The target is a DUF2605 domain-containing protein from cyanobacteria (Cyanophyceae), possibly one domain of a longer chain. Its binding site is mostly helical, a strip of aliphatic and aromatic side chains bordered by charged ones.

Target sequence: MNMPHSSYSPIVKSLLEPLLEDFMYWFSQARQMLNGDTLPFLEPSQRQTLLAQITQAQGEVQATHALLASTGVGVDTSVLMGWHRLVLECWHLRLQTRTHP

The starting design is a 93-residue minibinder: MSEVEKLIEEAISLIDSIRKKRFELEEELDKKIEEGSDPDEIEELDEKIFEYQEVTFKIYVSLLKLQEVASNMSPEERLKILRKMLSILKSVI

In silico complex, binder last:
Amino acid sequence: MNMPHSSYSPIVKSLLEPLLEDFMYWFSQARQMLNGDTLPFLEPSQRQTLLAQITQAQGEVQATHALLASTGVGVDTSVLMGWHRLVLECWHLRLQTRTHP
Amino acid sequence: MSEVEKLIEEAISLIDSIRKKRFELEEELDKKIEEGSDPDEIEELDEKIFEYQEVTFKIYVSLLKLQEVASNMSPEERLKILRKMLSILKSVI
Repeated sequence: MNMPHSSYSPIVKSLLEPLLEDFMYWFSQARQMLNGDTLPFLEPSQRQTLLAQITQAQGEVQATHALLASTGVGVDTSVLMGWHRLVLECWHLRLQTRTHP
Repeated sequence: MSEVEKLIEEAISLIDSIRKKRFELEEELDKKIEEGSDPDEIEELDEKIFEYQEVTFKIYVSLLKLQEVASNMSPEERLKILRKMLSILKSVI
């Protein structure tokens, strides 16, 4: 079996690895928030749609992380922006739960 | 090592520093929530954590895009962009 030398930019790996770890953390937190009862203002269908989106994104991040580790293959920045949009949506929901004086 | 590579490594080091500070704030936030601290104090920490998350994400993506198009840019153009990124990172620390 011929194994190609995994040739990848150490710079790209140094940037993507911590970013993927951060997304895994953020989506785990977002799932916990959506599975709890801290968002009573959210319609059940909206909650289910967002949970499905976050679950899908979580799987994508995990697969990307594994692929980066095994092959050195990165990910298009447009995918990163899509994941980030979900993080922002969850952050805005959390802000709506806060009590202001 | 080229000047471009030196500035990229400096940016990565600054991002790591910001990420370490973020993790420290997240530990502090968890402790204050467990202690039942003032909601305004918790909100302040949460907003600072989010600020660190956003600046590091934006710079990570910018560095990835810069690597993607590096063959189409002069070293001078890349250095100009990198110096701006470093300035942003230093202002956060």

Binder helix 2 lies along the strip, which runs from target L15 past F23 and H84 to W91. Helix 1 sits alongside, reaching target E21, D22 and Y25. All structures and binding outcomes here come from computer prediction, not from experiment.

## Variant 1: positions 50 and 67

F50→I and Q67→H, both in binder helix 2, leave predicted binding about the same. Isoleucine still touches target W91 but gives up L88, while histidine trades target I11 for a hydrogen bond to S9. Losses and gains may cancel, and the start remains the working design.

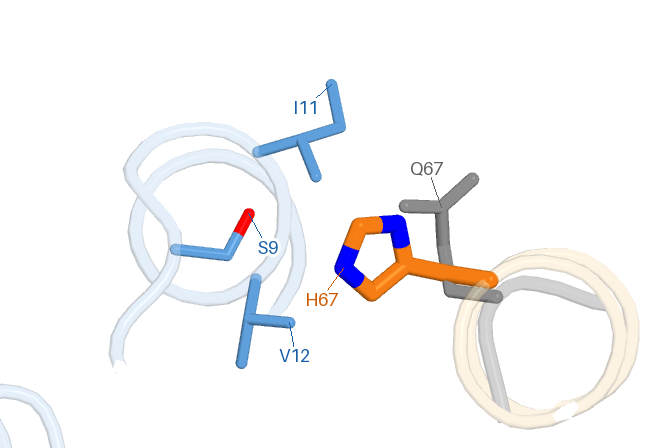
Q67→H near target S9, I11 and V12, with the old side chain gray, the new one orange and target residues blue. The close-ups each come from a single predicted structure, whose polar contacts are dashed; a bond that most other predictions lack is treated as absent in the text.

## Variant 2: positions 57 and 67

With F57→W and Q67→L, predicted binding again hardly moves. Binder F57 sits mid-interface in a pocket formed by target L19, F23, L80, M81 and H84. Tryptophan keeps all these contacts and adds a hydrogen bond to H84, but L67 only grazes target I11 and V12, where glutamine packed. Neither mutation is kept.

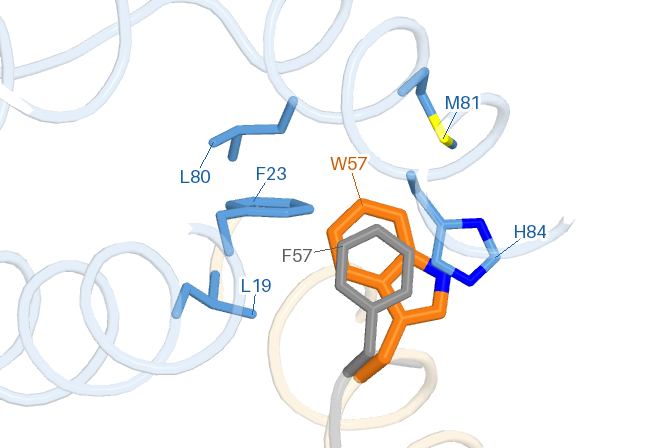
F57→W among target L19, F23, L80, M81 and H84.

## Variant 3: positions 54 and 64

E54→D and L64→F make no appreciable difference to predicted binding. The shorter acid still hydrogen-bonds to target H84, though it no longer packs there. Further along helix 2, phenylalanine keeps target L15 and exchanges V12 and L16 for T77. The working design stands.

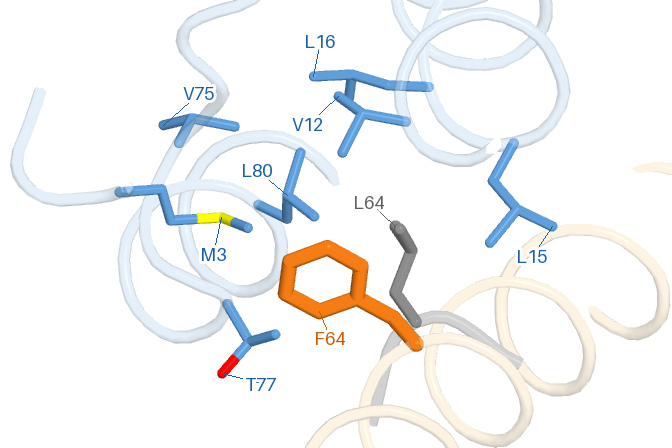
L64→F beside target V12, L15, L16 and T77.

## Variant 4: positions 8, 53 and 57

Together, I8→V, Q53→M and F57→L are predicted to weaken binding sharply. Valine, early in helix 1, scarcely reaches target I11, and methionine cannot make glutamine's hydrogen bond to target W26. Leucine loses L80 and M81 in the target's pocket. An underfilled pocket is a plausible cause, though all three mutations remove something.

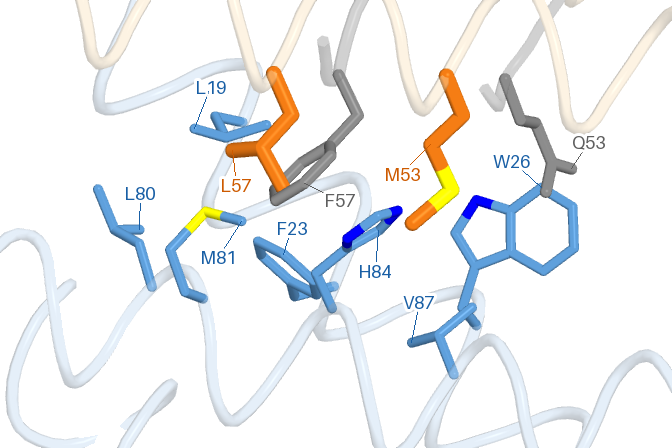
F57→L and Q53→M with target L19, F23, W26, L80, M81 and H84.

## Variant 5: positions 46, 47 and 50

D46→P, E47→D and F50→W, clustered in helix 2, are predicted to weaken binding. Binder D46 forms salt bridges with target R94 and R98; proline forms neither and lacks the backbone NH that a helix normally uses. D47 picks up R98 and W50 spreads onto target H84 and V87, but these gains apparently do not compensate.

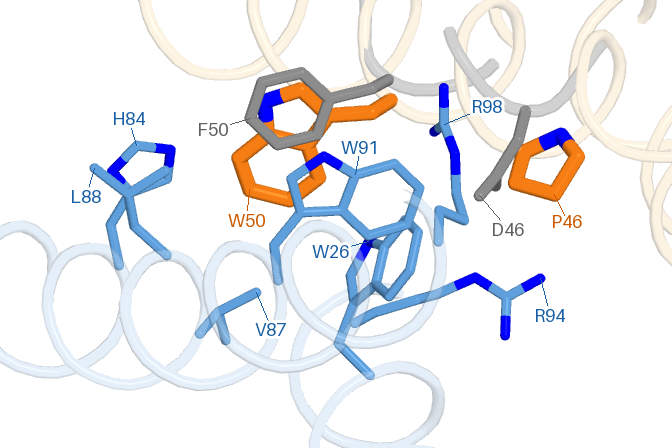
F50→W and D46→P near target L88, W91, R94 and R98.

## Variant 6: positions 29 and 57

L29→S combined with F57→W is predicted to strengthen binding. In helix 1, a leucine with no stable partner becomes a serine that hydrogen-bonds to target R98, and nearby binder E26 gains a salt bridge to target R94. W57 again fills the pocket and bonds to target H84. Since tryptophan brought no net gain in variant 2, serine may be the contributor, but Q67→L could have masked a benefit there. This becomes the working design.

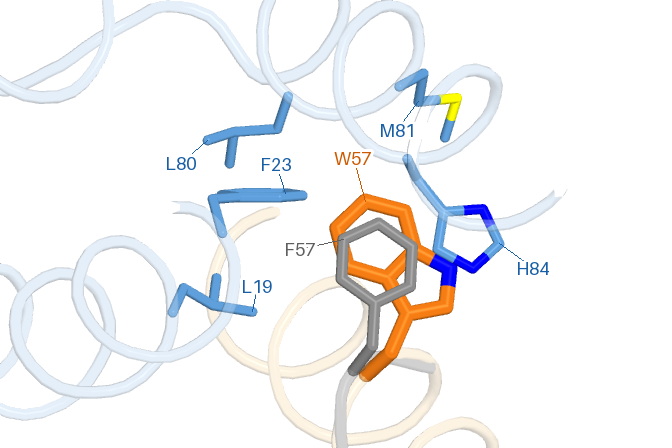
F57→W in the pocket of target L19, F23, L80, M81 and H84.

## Variant 7: positions 46 and 57

A large loss of predicted binding follows D46→Q and W57→M. Neutral glutamine rests against target R98 but loses both salt bridges. Methionine, like leucine earlier, misses target L80 and M81, and it also drops the H84 hydrogen bond. Either the lost charge or the lost ring could be responsible.

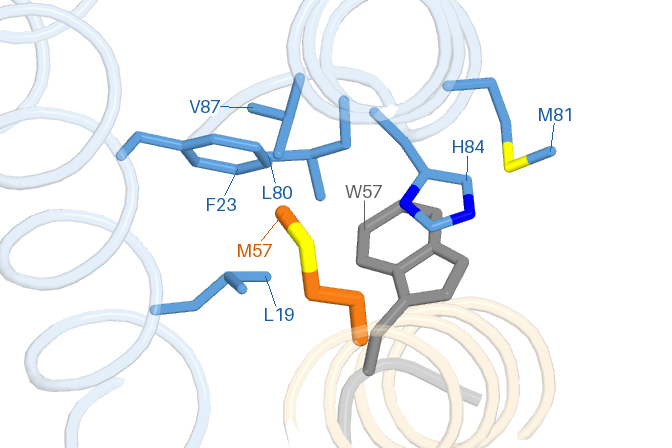
W57→M facing target L19, F23, L80, M81 and H84.

## Variant 8: positions 46, 54 and 68

D46→L, E54→Q and E68→K are predicted to weaken binding greatly. Lysine, late in helix 2, turns an apparent repulsion with target D76 into a salt bridge. However, L46 offers only packing on target L95 and R98, and Q54 loses the hydrogen bond to target H84. The polar contacts surrendered seem to outweigh the one repaired.

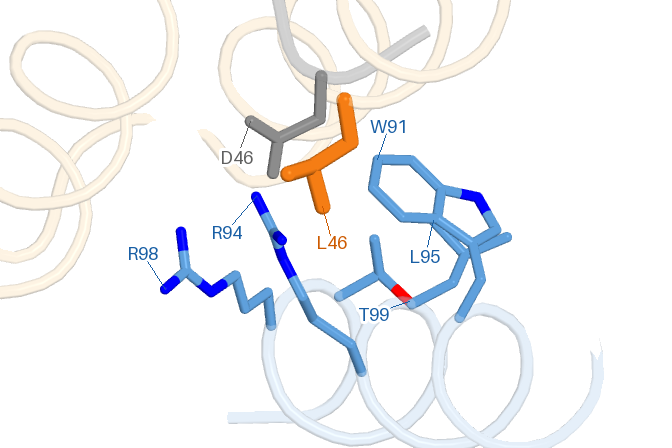
D46→L near target W91, R94, L95 and R98.

## Variant 9: positions 26, 42 and 68

The model expects E26→F, I42→E and E68→F to weaken binding considerably. F26 packs against target W26, Q29, W91 and R94, but sacrifices glutamate's hydrogen bond to Y25 and salt bridge to R94. E42, early in helix 2, pairs with target R98, while F68 finds no lasting partner. Extra packing appears a poor substitute for the acid at 26.

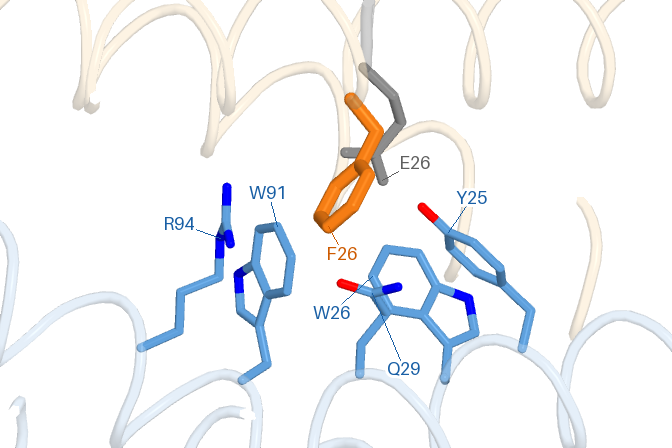
E26→F among target Y25, W26, Q29, W91 and R94.

## Variant 10: positions 22 and 50

R22→K with F50→I is predicted to weaken binding substantially. Lysine keeps the charge in helix 1 yet loses the salt bridge to target D22, perhaps for want of arginine's reach. Isoleucine holds target W91 and adds L95, but leaves W26 and L88. F50→I was tolerated in variant 1, which casts suspicion on lysine, although the background differs.

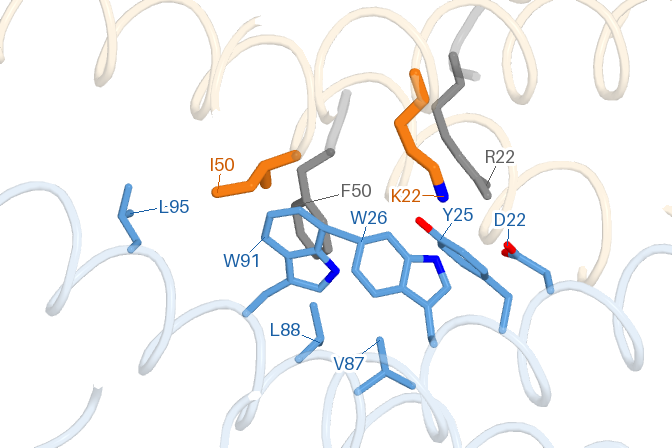
F50→I and R22→K near target D22, W26, L88 and W91.

## Variant 11: positions 49, 63 and 64

Three helix 2 mutations, I49→T, L63→M and L64→F, are predicted to weaken binding markedly. Threonine gains target W91, methionine retains L15, and phenylalanine adds L19 and L80. Binder E26 loses its salt bridge to target R94, but the contacts otherwise do little to explain so large a drop.

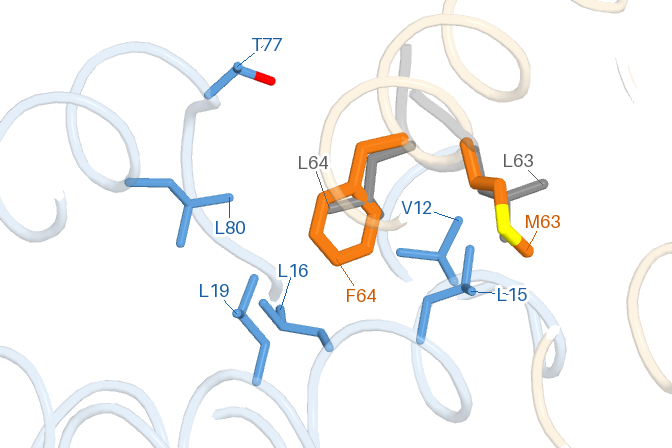
L64→F and L63→M beside target L15, L16, L19 and L80.

## Variant 12: positions 22 and 57

For R22→L and W57→S, predicted binding is far weaker. The model cannot place the binder reliably, so new contacts cannot be read. Chemically, leucine cannot pair with target D22 and serine is too small for the central pocket, so two anchors probably go at once.

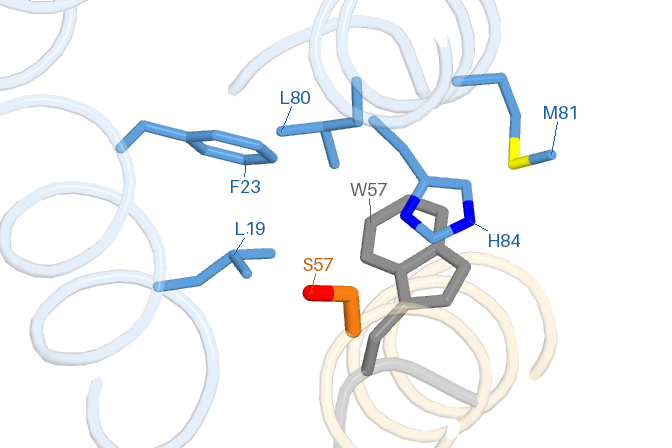
W57→S with target L19, F23, L80, M81 and H84.

## Variant 13: positions 26 and 46

E26→R and D46→L are predicted to weaken binding severely. Both acids that paired with target R94 are gone, and the binder shifts. R26 turns to target D22, L46 makes only glancing contacts, and distant packing on target I11, L16 and P18 is lost. These acids may help hold the whole binder in register.

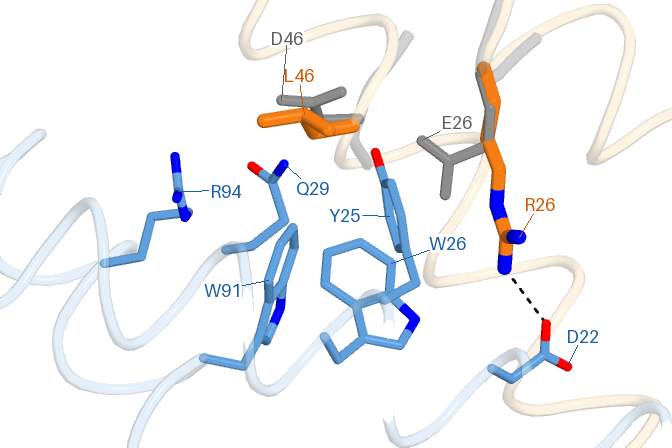
E26→R and D46→L near target D22, Y25 and R94, with the old binder laid onto the new pose.

## Variant 14: positions 19 and 46

The charge reversals R19→D and D46→K bring a steep fall in predicted binding. In helix 1, R19 bridged target E21 and D22, whereas aspartate puts a negative charge beside D22. K46 likewise confronts target R94. Binder E43 and E47 take over the target's arginines, apparently without offsetting the two repulsions.

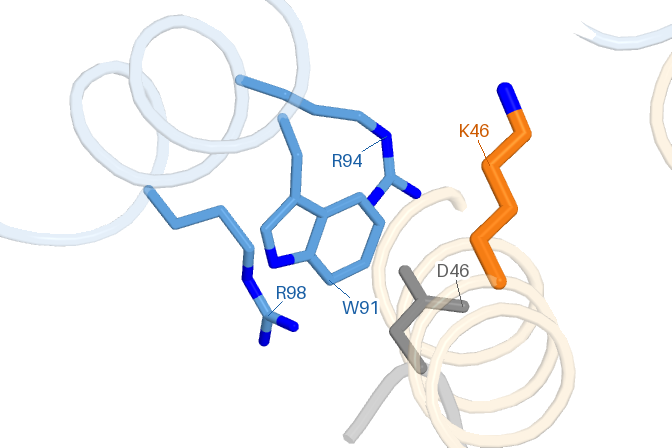
D46→K near target W91, R94 and R98.

## Variant 15: positions 22, 26 and 53

R22→E, E26→L and Q53→Y are predicted to weaken binding a great deal. E22 faces the like charge of target D22, and L26 touches target Y25 but loses both polar links. Tyrosine trades the hydrogen bond to target W26 for one to H84, which binder E54 relinquishes. The disrupted charge pairs are the likeliest cause.

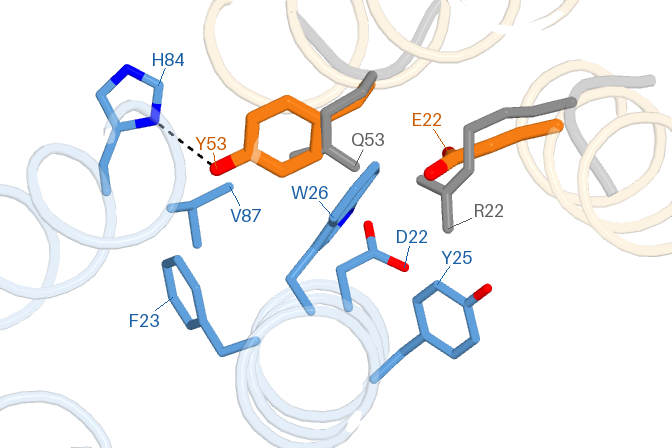
Q53→Y and R22→E near target D22, W26, H84 and V87.

## Variant 16: positions 42 and 50

Pairing I42→L with F50→M is predicted to weaken binding. Leucine settles against target R98, but methionine keeps only W91 of the three target residues that phenylalanine touched. A flat ring probably spans W26, L88 and W91 better than a flexible chain does.

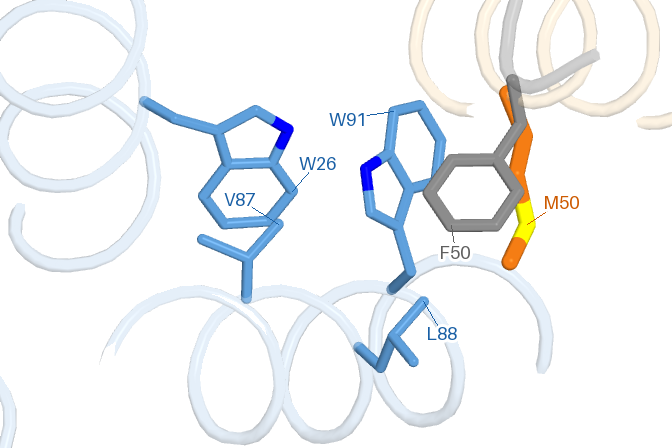
F50→M among target W26, V87, L88 and W91.

## Variant 17: positions 50, 65 and 68

Predicted binding drops heavily with F50→Y, K65→L and E68→Y. Late in helix 2, L65 and Y68 both pack on target T77, and Y68 hydrogen-bonds to the target's V75 backbone. Meanwhile Y50 loses target W26, and helix 1 loses polar links to target E21 and Y25. The added hydroxyl at 50 may fit poorly, but the cause is uncertain.

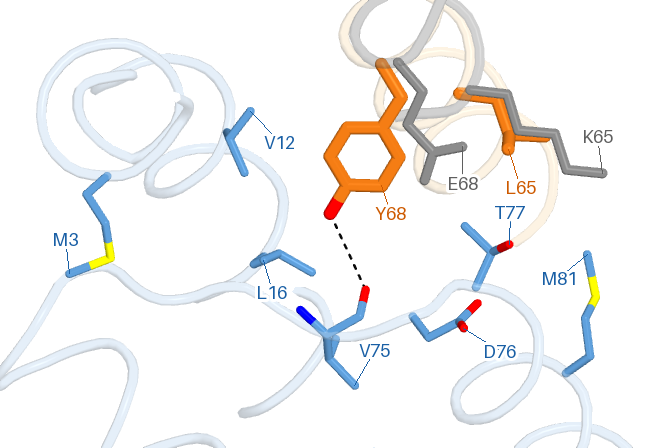
E68→Y and K65→L near target V12, V75, D76 and T77.

## Variant 18: positions 12, 64 and 67

I12→H, L64→V and Q67→G are predicted to weaken binding strongly. Histidine, in helix 1, keeps target L15 and adds S14. Valine leaves target L15 and L16 for Y8 and T77, while glycine abandons I11. Smaller side chains probably cover this hydrophobic end poorly, and glycine may also loosen the helix.

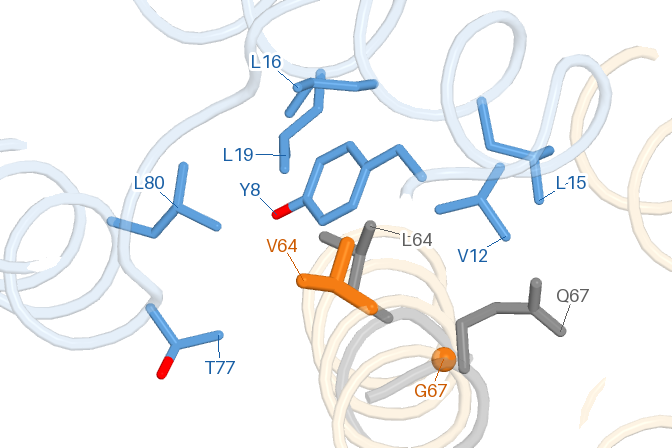
L64→V and Q67→G near target Y8, L15, L16 and T77.

## Variant 19: positions 26, 57 and 60

Combining E26→D, W57→F and Y60→M is predicted to strengthen binding. Aspartate preserves the links to target Y25 and R94 with a shorter, less flexible side chain. Phenylalanine returns to the pocket without tryptophan's hydrogen bond, and methionine covers target L15, P18 and L19 as tyrosine did. Binder V61 and K65 regain target T77. The fit may be snugger, but no single mutation can be credited. All three are kept.

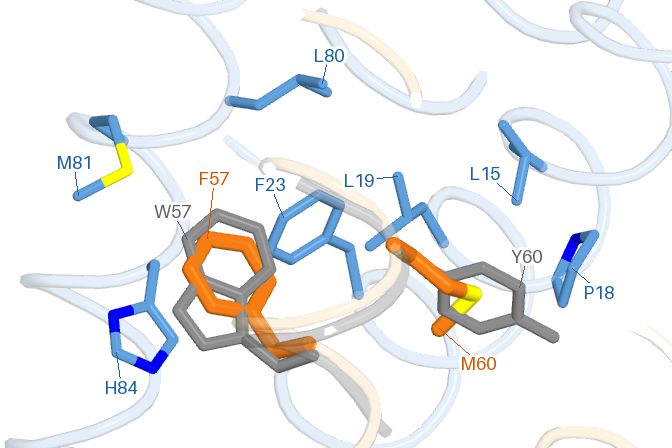
W57→F and Y60→M against target L15, P18, L19, F23, M81 and H84.

## What the target wants

Variant 19 is the best design overall, differing from the start by E26→D, L29→S and Y60→M. Its interface is confidently modelled, and it is predicted to bind more strongly than the start.

Final sequence: MSEVEKLIEEAISLIDSIRKKRFELDEESDKKIEEGSDPDEIEELDEKIFEYQEVTFKIMVSLLKLQEVASNMSPEERLKILRKMLSILKSVI

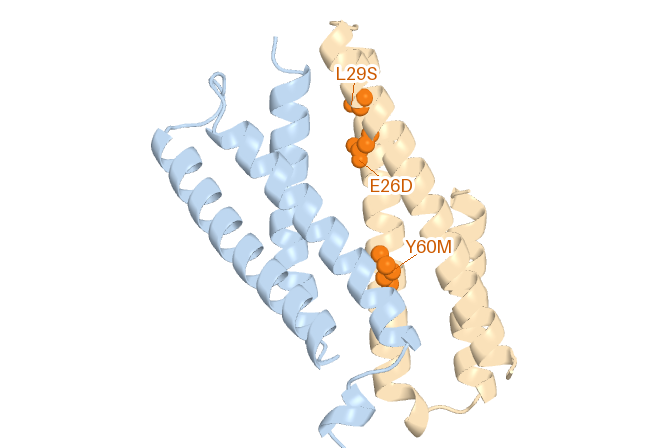
The final complex, with the target pale blue, the binder pale orange and side chains that differ from the start as orange spheres.

The predictions favor a hydrophobic spine on binder helix 2: phenylalanine or tryptophan at 57 for the central pocket, phenylalanine at 50 against target W26, L88 and W91, methionine or tyrosine at 60, and leucine at 64 against target L15 and L16.

Around that spine they favor complementary polar groups. Binder R19 and R22 meet target E21 and D22, acids at 26 and 46 meet target R94, and D46 and S29 engage R98. Binder Q53 and an acid at 54 hydrogen-bond to target W26 and H84, respectively. Position 67 appears more forgiving, tolerating histidine or leucine.

Mutations always came in groups, so individual effects remain inferences. Still, the predictions argue against a non-aromatic residue at 57, removing the acid at 26 or 46, and replacing either arginine. Extra packing or a new salt bridge at the margins never made up for those losses.